# Reworking a minibinder for ureidoglycolate hydrolase

The starting design was a 68-residue helical minibinder set against ureidoglycolate hydrolase from Eubacteriales. Every structure here came from a model, and every effect on binding was predicted from those structures rather than measured.

Target sequence: MIRLESITAENFKAYGTVLEFPENYGDTFYIVDTETDQPWRVAVFRYSSKEIKVVENHPTSKESFEPLKGITVLLAAEHEDPENYRAFVLDKPVCLKKGVWHQVMALTPEAQVKITENLEVPSEFYEYAVPKSVFLTDDSGK

Starting binder: GVSEEEKEAREAMRKELREGAEKYGVEVDEDMSPEELLKELAYYYEEQGYVPQEAARRVIKLIEKNMQ

Computed backbone of the complex, before any changes:
Amino acid sequence: MIRLESITAENFKAYGTVLEFPENYGDTFYIVDTETDQPWRVAVFRYSSKEIKVVENHPTSKESFEPLKGITVLLAAEHEDPENYRAFVLDKPVCLKKGVWHQVMALTPEAQVKITENLEVPSEFYEYAVPKSVFLTDDSGK
Amino acid sequence: GVSEEEKEAREAMRKELREGAEKYGVEVDEDMSPEELLKELAYYYEEQGYVPQEAARRVIKLIEKNMQ
């Protein structure tokens, strides 16, 4: 059974930043993250999968996730060990560091996120021996 | 094997999720798993017009209570 966490700047800091104002920030504009050397793209991604078999990372691209519809679980791990993952309910938008292992699944019938990332996104993949899900049993009772 | 602590935690979570669903008048079957109940609650919050972040926060609140 995967333990789910809500997102805070502290518990997410190993994986990236939270798109939010710092506490007690005095101005109306705050730059959370930047990319200066490469073109970027904005996309939408929808999915209905209830489990994660494969995670990916992008060694040369950051990637933001902003929830648009439904409820998303974001699985993240530092590059050194994709088996040492944490699972977050995407209750705040985030931006992943380059090289962070990640994947999403939906708690609702479908979920949708906005993604901002580099235009070119070479990727590495890791396949878990056993798919990850929020709970280990399905509706069949097995 | 699953420990007795894990079995008790899972059943406690199932009861909490069922109570939450019943509180909102969400239709539940007697044999729904925690996963099925979670999905129904999440869908209910979305149908009620909660923005995605708030719906997620309410669901995680129920789960965190029982994931110790």

Binder helix 1 rested R10 and M13 on the target's M1, with M13 also reaching F135. Helix 2 gathered P34, E35 and L38 around the same phenylalanine and extended to the target's L107 and P109.

Along helix 3, P52 met the target's L68 and K69, A55 touched its I71, and Q53 and A56 lay against its D91. Farther on, binder I60 covered the target's L4, E5, S6 and V89, and the backbone of binder M67 hydrogen-bonded to its R3.

Each new design was made from the best one so far, the incumbent, and compared with it.

## Design 1: P52V

P52V was predicted to diminish binding. In helix 3, the proline had rested on the target's L68 and K69, but with valine the model could not place the binder reliably. Proline's ring restrains the backbone, so the loss may reflect local shape as much as contact. The starting design remained the incumbent.

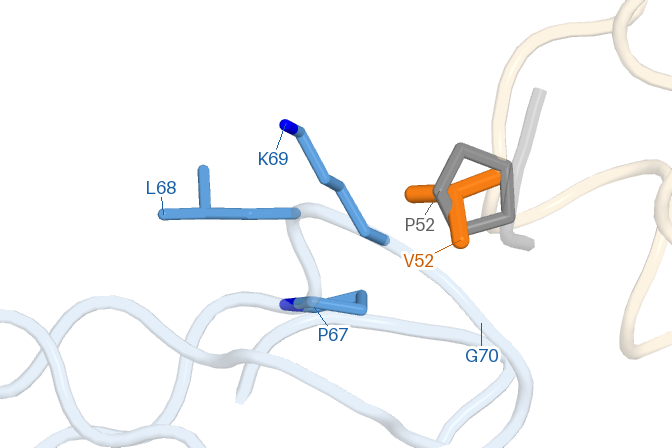
P52V beside the target's P67, L68, K69 and G70, with the old side chain in gray, the new one in orange and target residues in blue. Throughout, dashed lines are the polar contacts of just the one model drawn; some don't hold up in repeat predictions, and the text doesn't count them.

## Design 2: V2L/M67Q

Predicted binding was stronger with V2L/M67Q, which became the incumbent. Both replacements lay in loops at the binder's ends. V2 had made no lasting contact, whereas the longer leucine reached the target's L136 and T137.

Glutamine at 67 kept methionine's contacts with the target's R3, then added packing against L4 and a hydrogen bond to its backbone, a natural job for an amide. Binder K39 and V59 also picked up the target's P109 and I71, respectively. Either replacement, or both, could account for the gain.

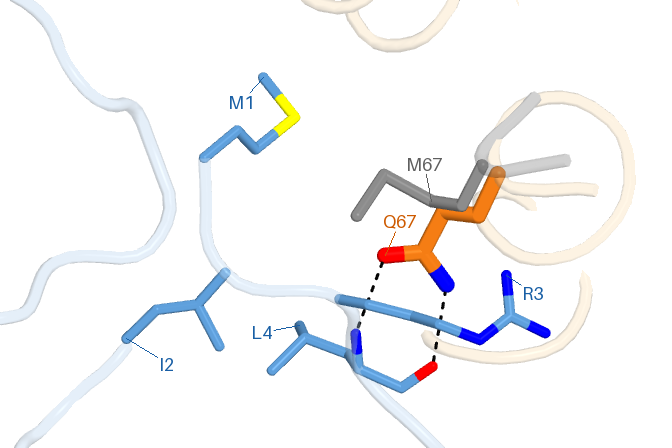
M67Q next to target residues M1, I2, R3 and L4.

## Design 3: S33T

S33T scored level with the incumbent and was not kept. Neither serine nor threonine in this binder loop held on to the target, so the extra methyl group probably had little to do. A new contact between binder A42 and target T108 brought no evident benefit.

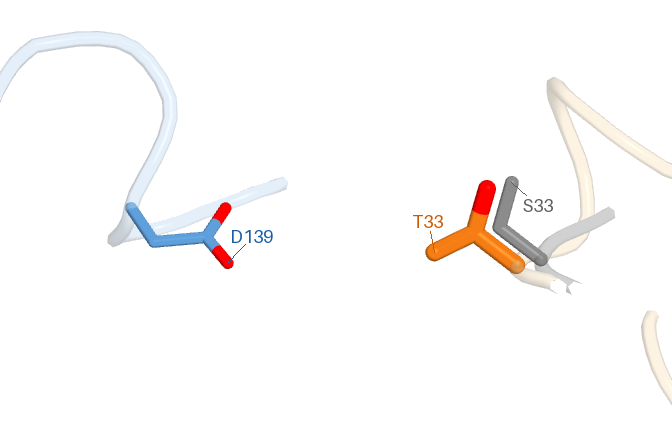
S33T with the target's D139.

## Design 4: L38V

L38V was expected to enhance affinity and was carried forward. In helix 2, valine lay against the target's L107 and F135 just as leucine had, while binder A55 lost touch with target I71. The contacts do not explain the gain, though a smaller hydrophobic side chain may fit this patch more comfortably.

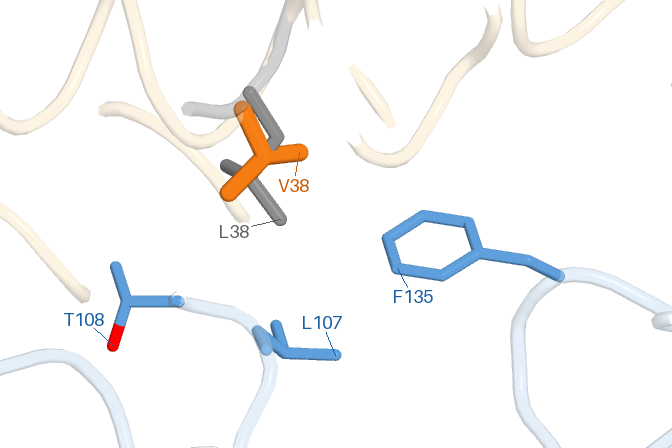
L38V among the target's L107, T108 and F135.

## Design 5: V38Y/N66L

V38Y/N66L was far less likely to bind, by the model, and was dropped. V38 had sat against the target's L107 and F135, while N66 in helix 3 only grazed its M1. The variant had no dependable bound structure. Tyrosine may have crowded a site that preferred valine to leucine, but its effect cannot be separated from that of N66L.

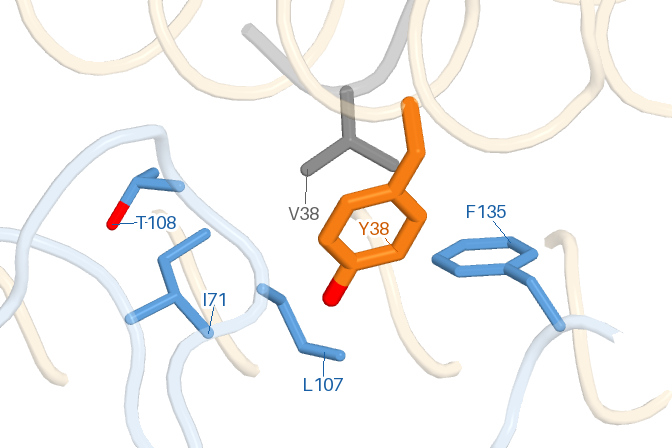
V38Y with target residues I71, L107, T108 and F135.

## Design 6: M13K/I60L

With M13K/I60L, predicted binding was much weaker, and the incumbent stayed. M13 in helix 1 had nestled against the target's M1, V134 and F135, and I60 in helix 3 against its L4, E5 and V89. No convincing complex emerged. Lysine brought a charge to a greasy patch and leucine moved a side-chain branch, so either could have spoiled the fit.

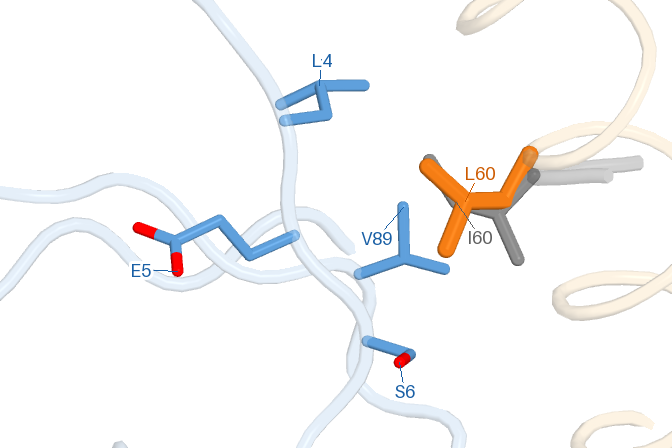
I60L near the target's L4, E5, S6 and V89.

## Design 7: A56N

A56N was predicted to boost binding substantially and took over as the incumbent. Alanine in helix 3 had touched only the target's I71 and D91. Asparagine retained both, added V89 and L90, and hydrogen-bonded to the backbone of the target's G70 and T72.

Its short amide can both donate and accept hydrogen bonds, which probably let it fill the space while satisfying the target's main chain. Elsewhere, binder V38 and A42 gained target I71 and binder P52 gained target P67, although binder L2 lost a contact with target D138.

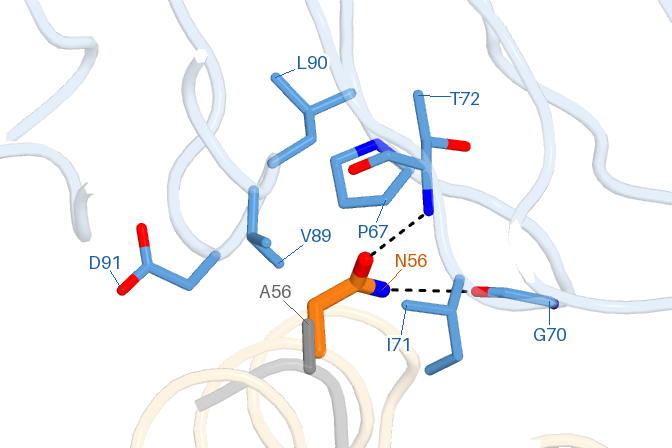
A56N amid the target's G70, I71, T72, V89, L90 and D91.

## Design 8: K39R

Predicted binding was essentially unchanged by K39R, so lysine stayed. Both long, positive side chains lay against the target's P109 from helix 2, apparently doing the same job. Binder R10 switched its hydrogen bond from the backbone of target F135 to that of L136.

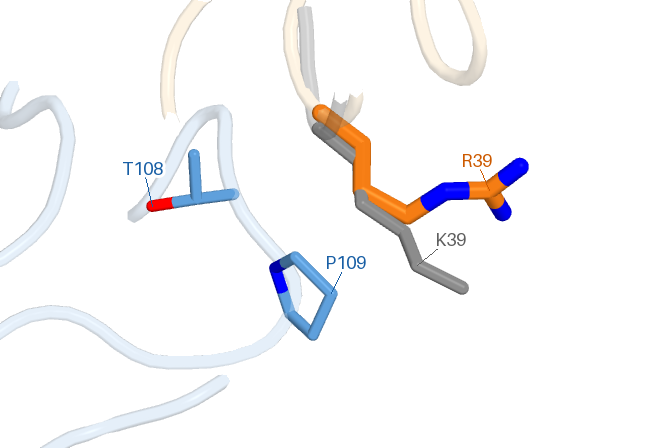
K39R beside the target's T108 and P109.

## Design 9: M13L/K39D

M13L/K39D scored far below the incumbent and was discarded. M13 had touched the target's M1, V134 and F135, and K39 its P109, but the variant's placement was too uncertain to show new contacts. One replacement reshaped a hydrophobic side chain, while the other shortened a residue and reversed its charge. This design alone could not tell their effects apart.

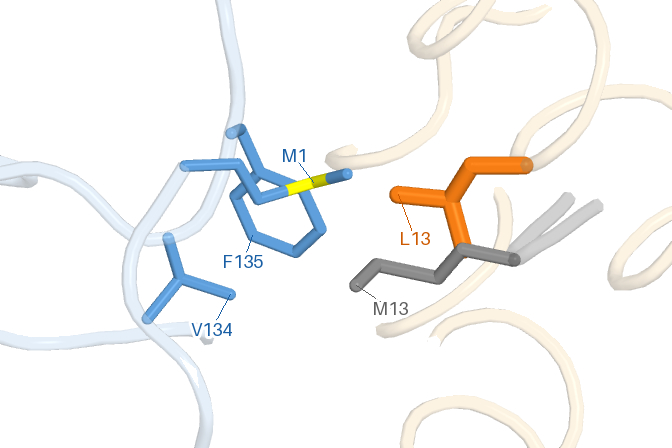
M13L with target residues M1, V134 and F135.

## Design 10: A9E

A9E was expected to leave affinity about the same and was not adopted. Glutamate in helix 1 touched the target's M1, as alanine had, and its charge found no partner. Small gains for binder L2 and R10 came with the loss of binder M13's contact with target V134.

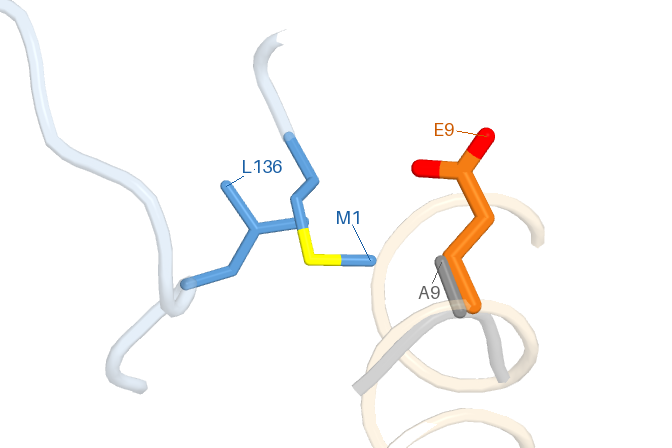
A9E near the target's M1 and L136.

## Design 11: P52V

Tried on the current incumbent, P52V was expected to reduce affinity sharply. The proline now rested on the target's P67 and L68, and valine again left the model without a trustworthy complex. Losses in two backgrounds suggested that this spot needed proline's shape or rigidity, and the proline stayed.

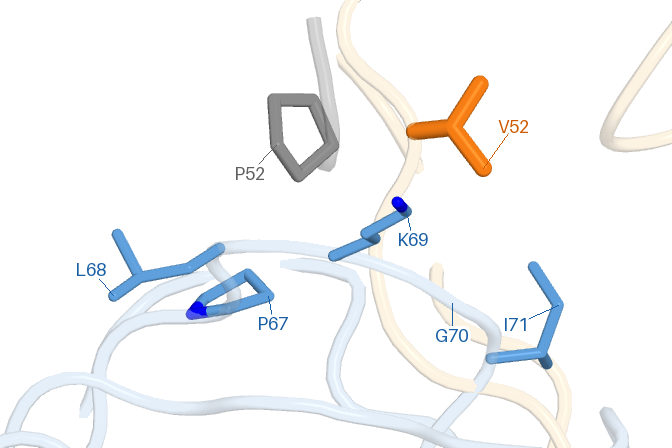
P52V laid onto the earlier design's pose, beside target residues P67 through I71.

## Design 12: M13L

On its own, M13L scored about even with the incumbent and was set aside. Leucine kept the target's M1 and F135 but no longer reached V134, and binder A9 slipped off target M1. Another hydrophobic side chain thus seemed adequate here, which pointed to K39D, alone or in combination, as the trouble in design 9.

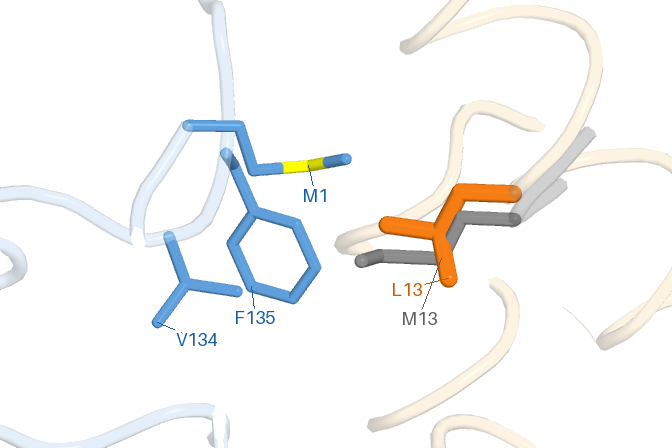
M13L against the target's M1, V134 and F135.

## Design 13: K15Q

With K15Q, the binder was about as likely to bind, by the model, and the incumbent stood. Neither residue at this helix 1 position engaged the target consistently, which probably made the charge dispensable. Binder R10 gained a hydrogen bond to the backbone of target L136, to no apparent effect.

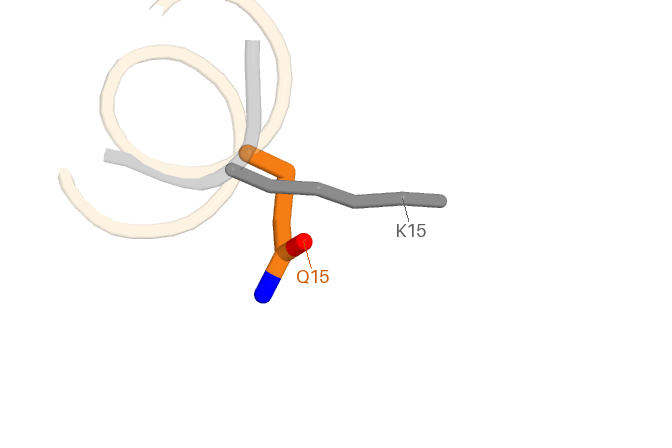
K15Q, with no target residue close enough to be drawn.

## Design 14: K39E

Predicted binding was weaker with K39E, which was not retained. Glutamate still lay on the target's P109, while binder M13 lost target V134. Since arginine was tolerated and the aspartate-bearing design fared poorly, negative charge looked like the liability, although the contacts showed no specific repulsion.

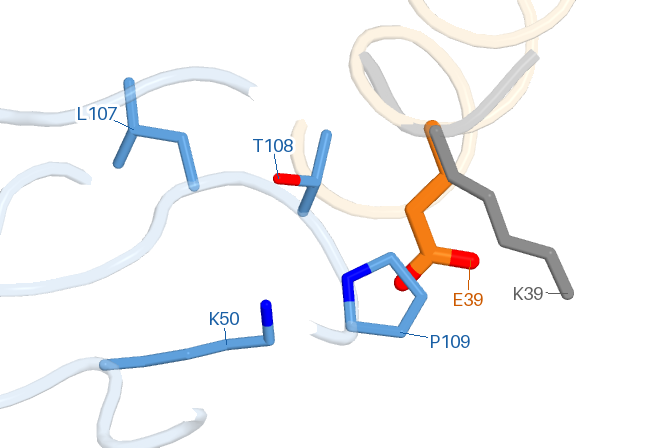
K39E with the target's K50, L107, T108 and P109.

## Design 15: E46I

E46I was predicted to diminish binding severely and was rejected. Glutamate in helix 2 had only brushed the target's K69, yet with isoleucine no reliable binding arrangement appeared. So light a contact hardly explains the drop. Lost attraction to the lysine, or a disturbance within the binder, might have contributed.

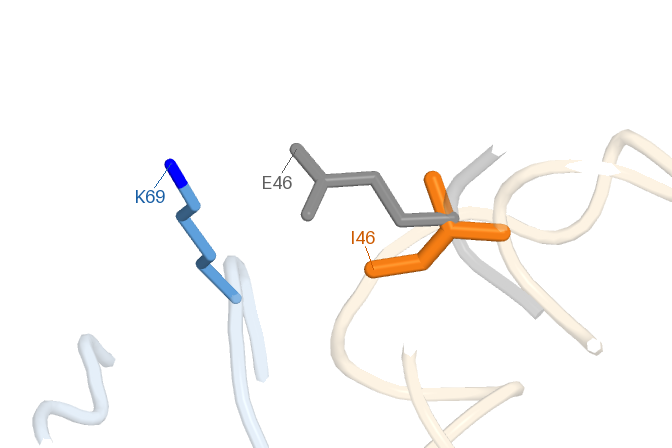
E46I laid onto the earlier design's pose, near the target's K69.

## Design 16: E35D

E35D made no real difference to predicted binding, so glutamate remained. The shorter acid in helix 2 still touched the target's F135, suggesting that the extra length was unnecessary. Binder R10 traded its hydrogen bond to the backbone of target F135 for bonds to the backbone of L136 and K142.

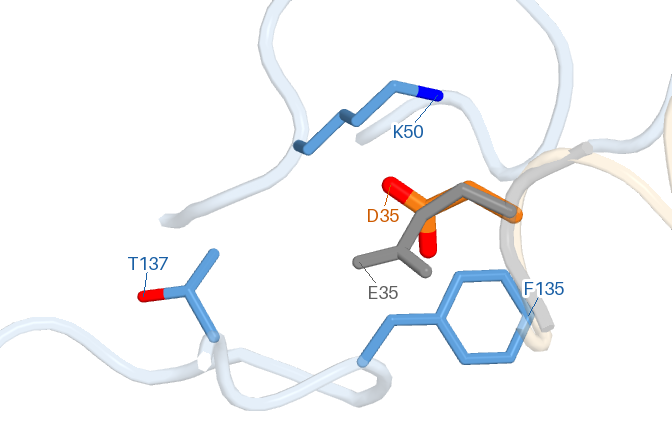
E35D beside the target's K50, F135 and T137.

## Design 17: E46Q

E46Q scored far below the incumbent and went no further. Glutamine is close to glutamate in size and shape, yet the model again could not settle on a complex. Both replacements at 46 removed a negative charge near the target's K69, making that charge the likeliest requirement, even though no salt bridge was seen.

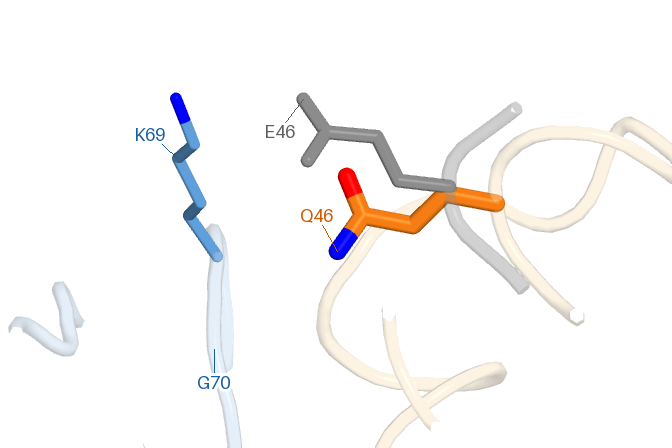
E46Q laid onto the earlier design's pose, with the target's K69 and G70.

## Design 18: N56E

N56E made the binder much less likely to bind, by the model, and asparagine was kept. The amide had bonded to the backbone of the target's G70 and T72, while glutamate gave no credible bound structure. It is longer, cannot donate hydrogen bonds when charged, and would bring a negative charge near the target's D91. Any of these could explain the loss.

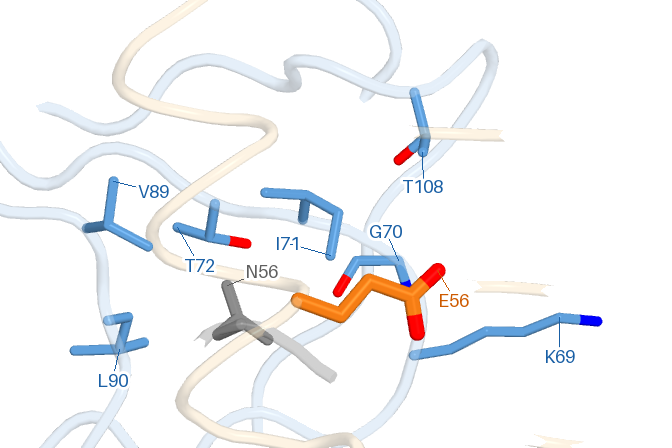
N56E laid onto the earlier design's pose, among the target's G70, I71, T72, V89 and L90.

## The final design

Design 7 was the best overall, carrying V2L/L38V/A56N/M67Q. Its predicted binding was far stronger than that of the starting design, and its interface was modelled with confidence.

Final binder: GLSEEEKEAREAMRKELREGAEKYGVEVDEDMSPEELVKELAYYYEEQGYVPQEANRRVIKLIEKNQQ

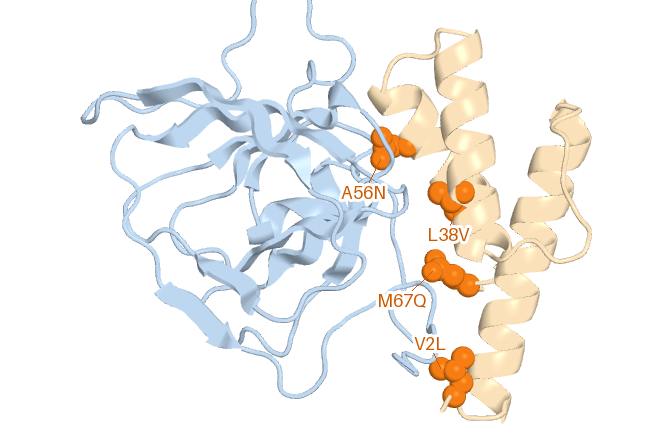
The final complex, with the target in pale blue, the binder in pale orange and side chains that differ from the start as orange spheres.

## What this target wants

The predictions favored a short, neutral amide at binder position 56, bonding to the backbone of the target's G70 and T72. They also favored hydrophobic cover for the target's F135, with compact valine at 38 and methionine or leucine at 13.

Proline was preferred at 52, against the target's P67 and L68, as were glutamate at 46 near its K69 and lysine or arginine at 39 on its P109. L2 and Q67 extended the modelled interface, but helped as a pair and were never tested separately. Binder I60 covered the target's L4 and V89, while binder R57 formed a salt bridge with its D91 and binder E64 hydrogen-bonded to its S6, though none of these was changed on its own.

The predictions argued against valine at 52, an acid at 39, glutamate at 56 and removing the charge at 46, and against the pairs V38Y/N66L and M13K/I60L. The replacements tried at 9, 15, 33 and 35 made little predicted difference.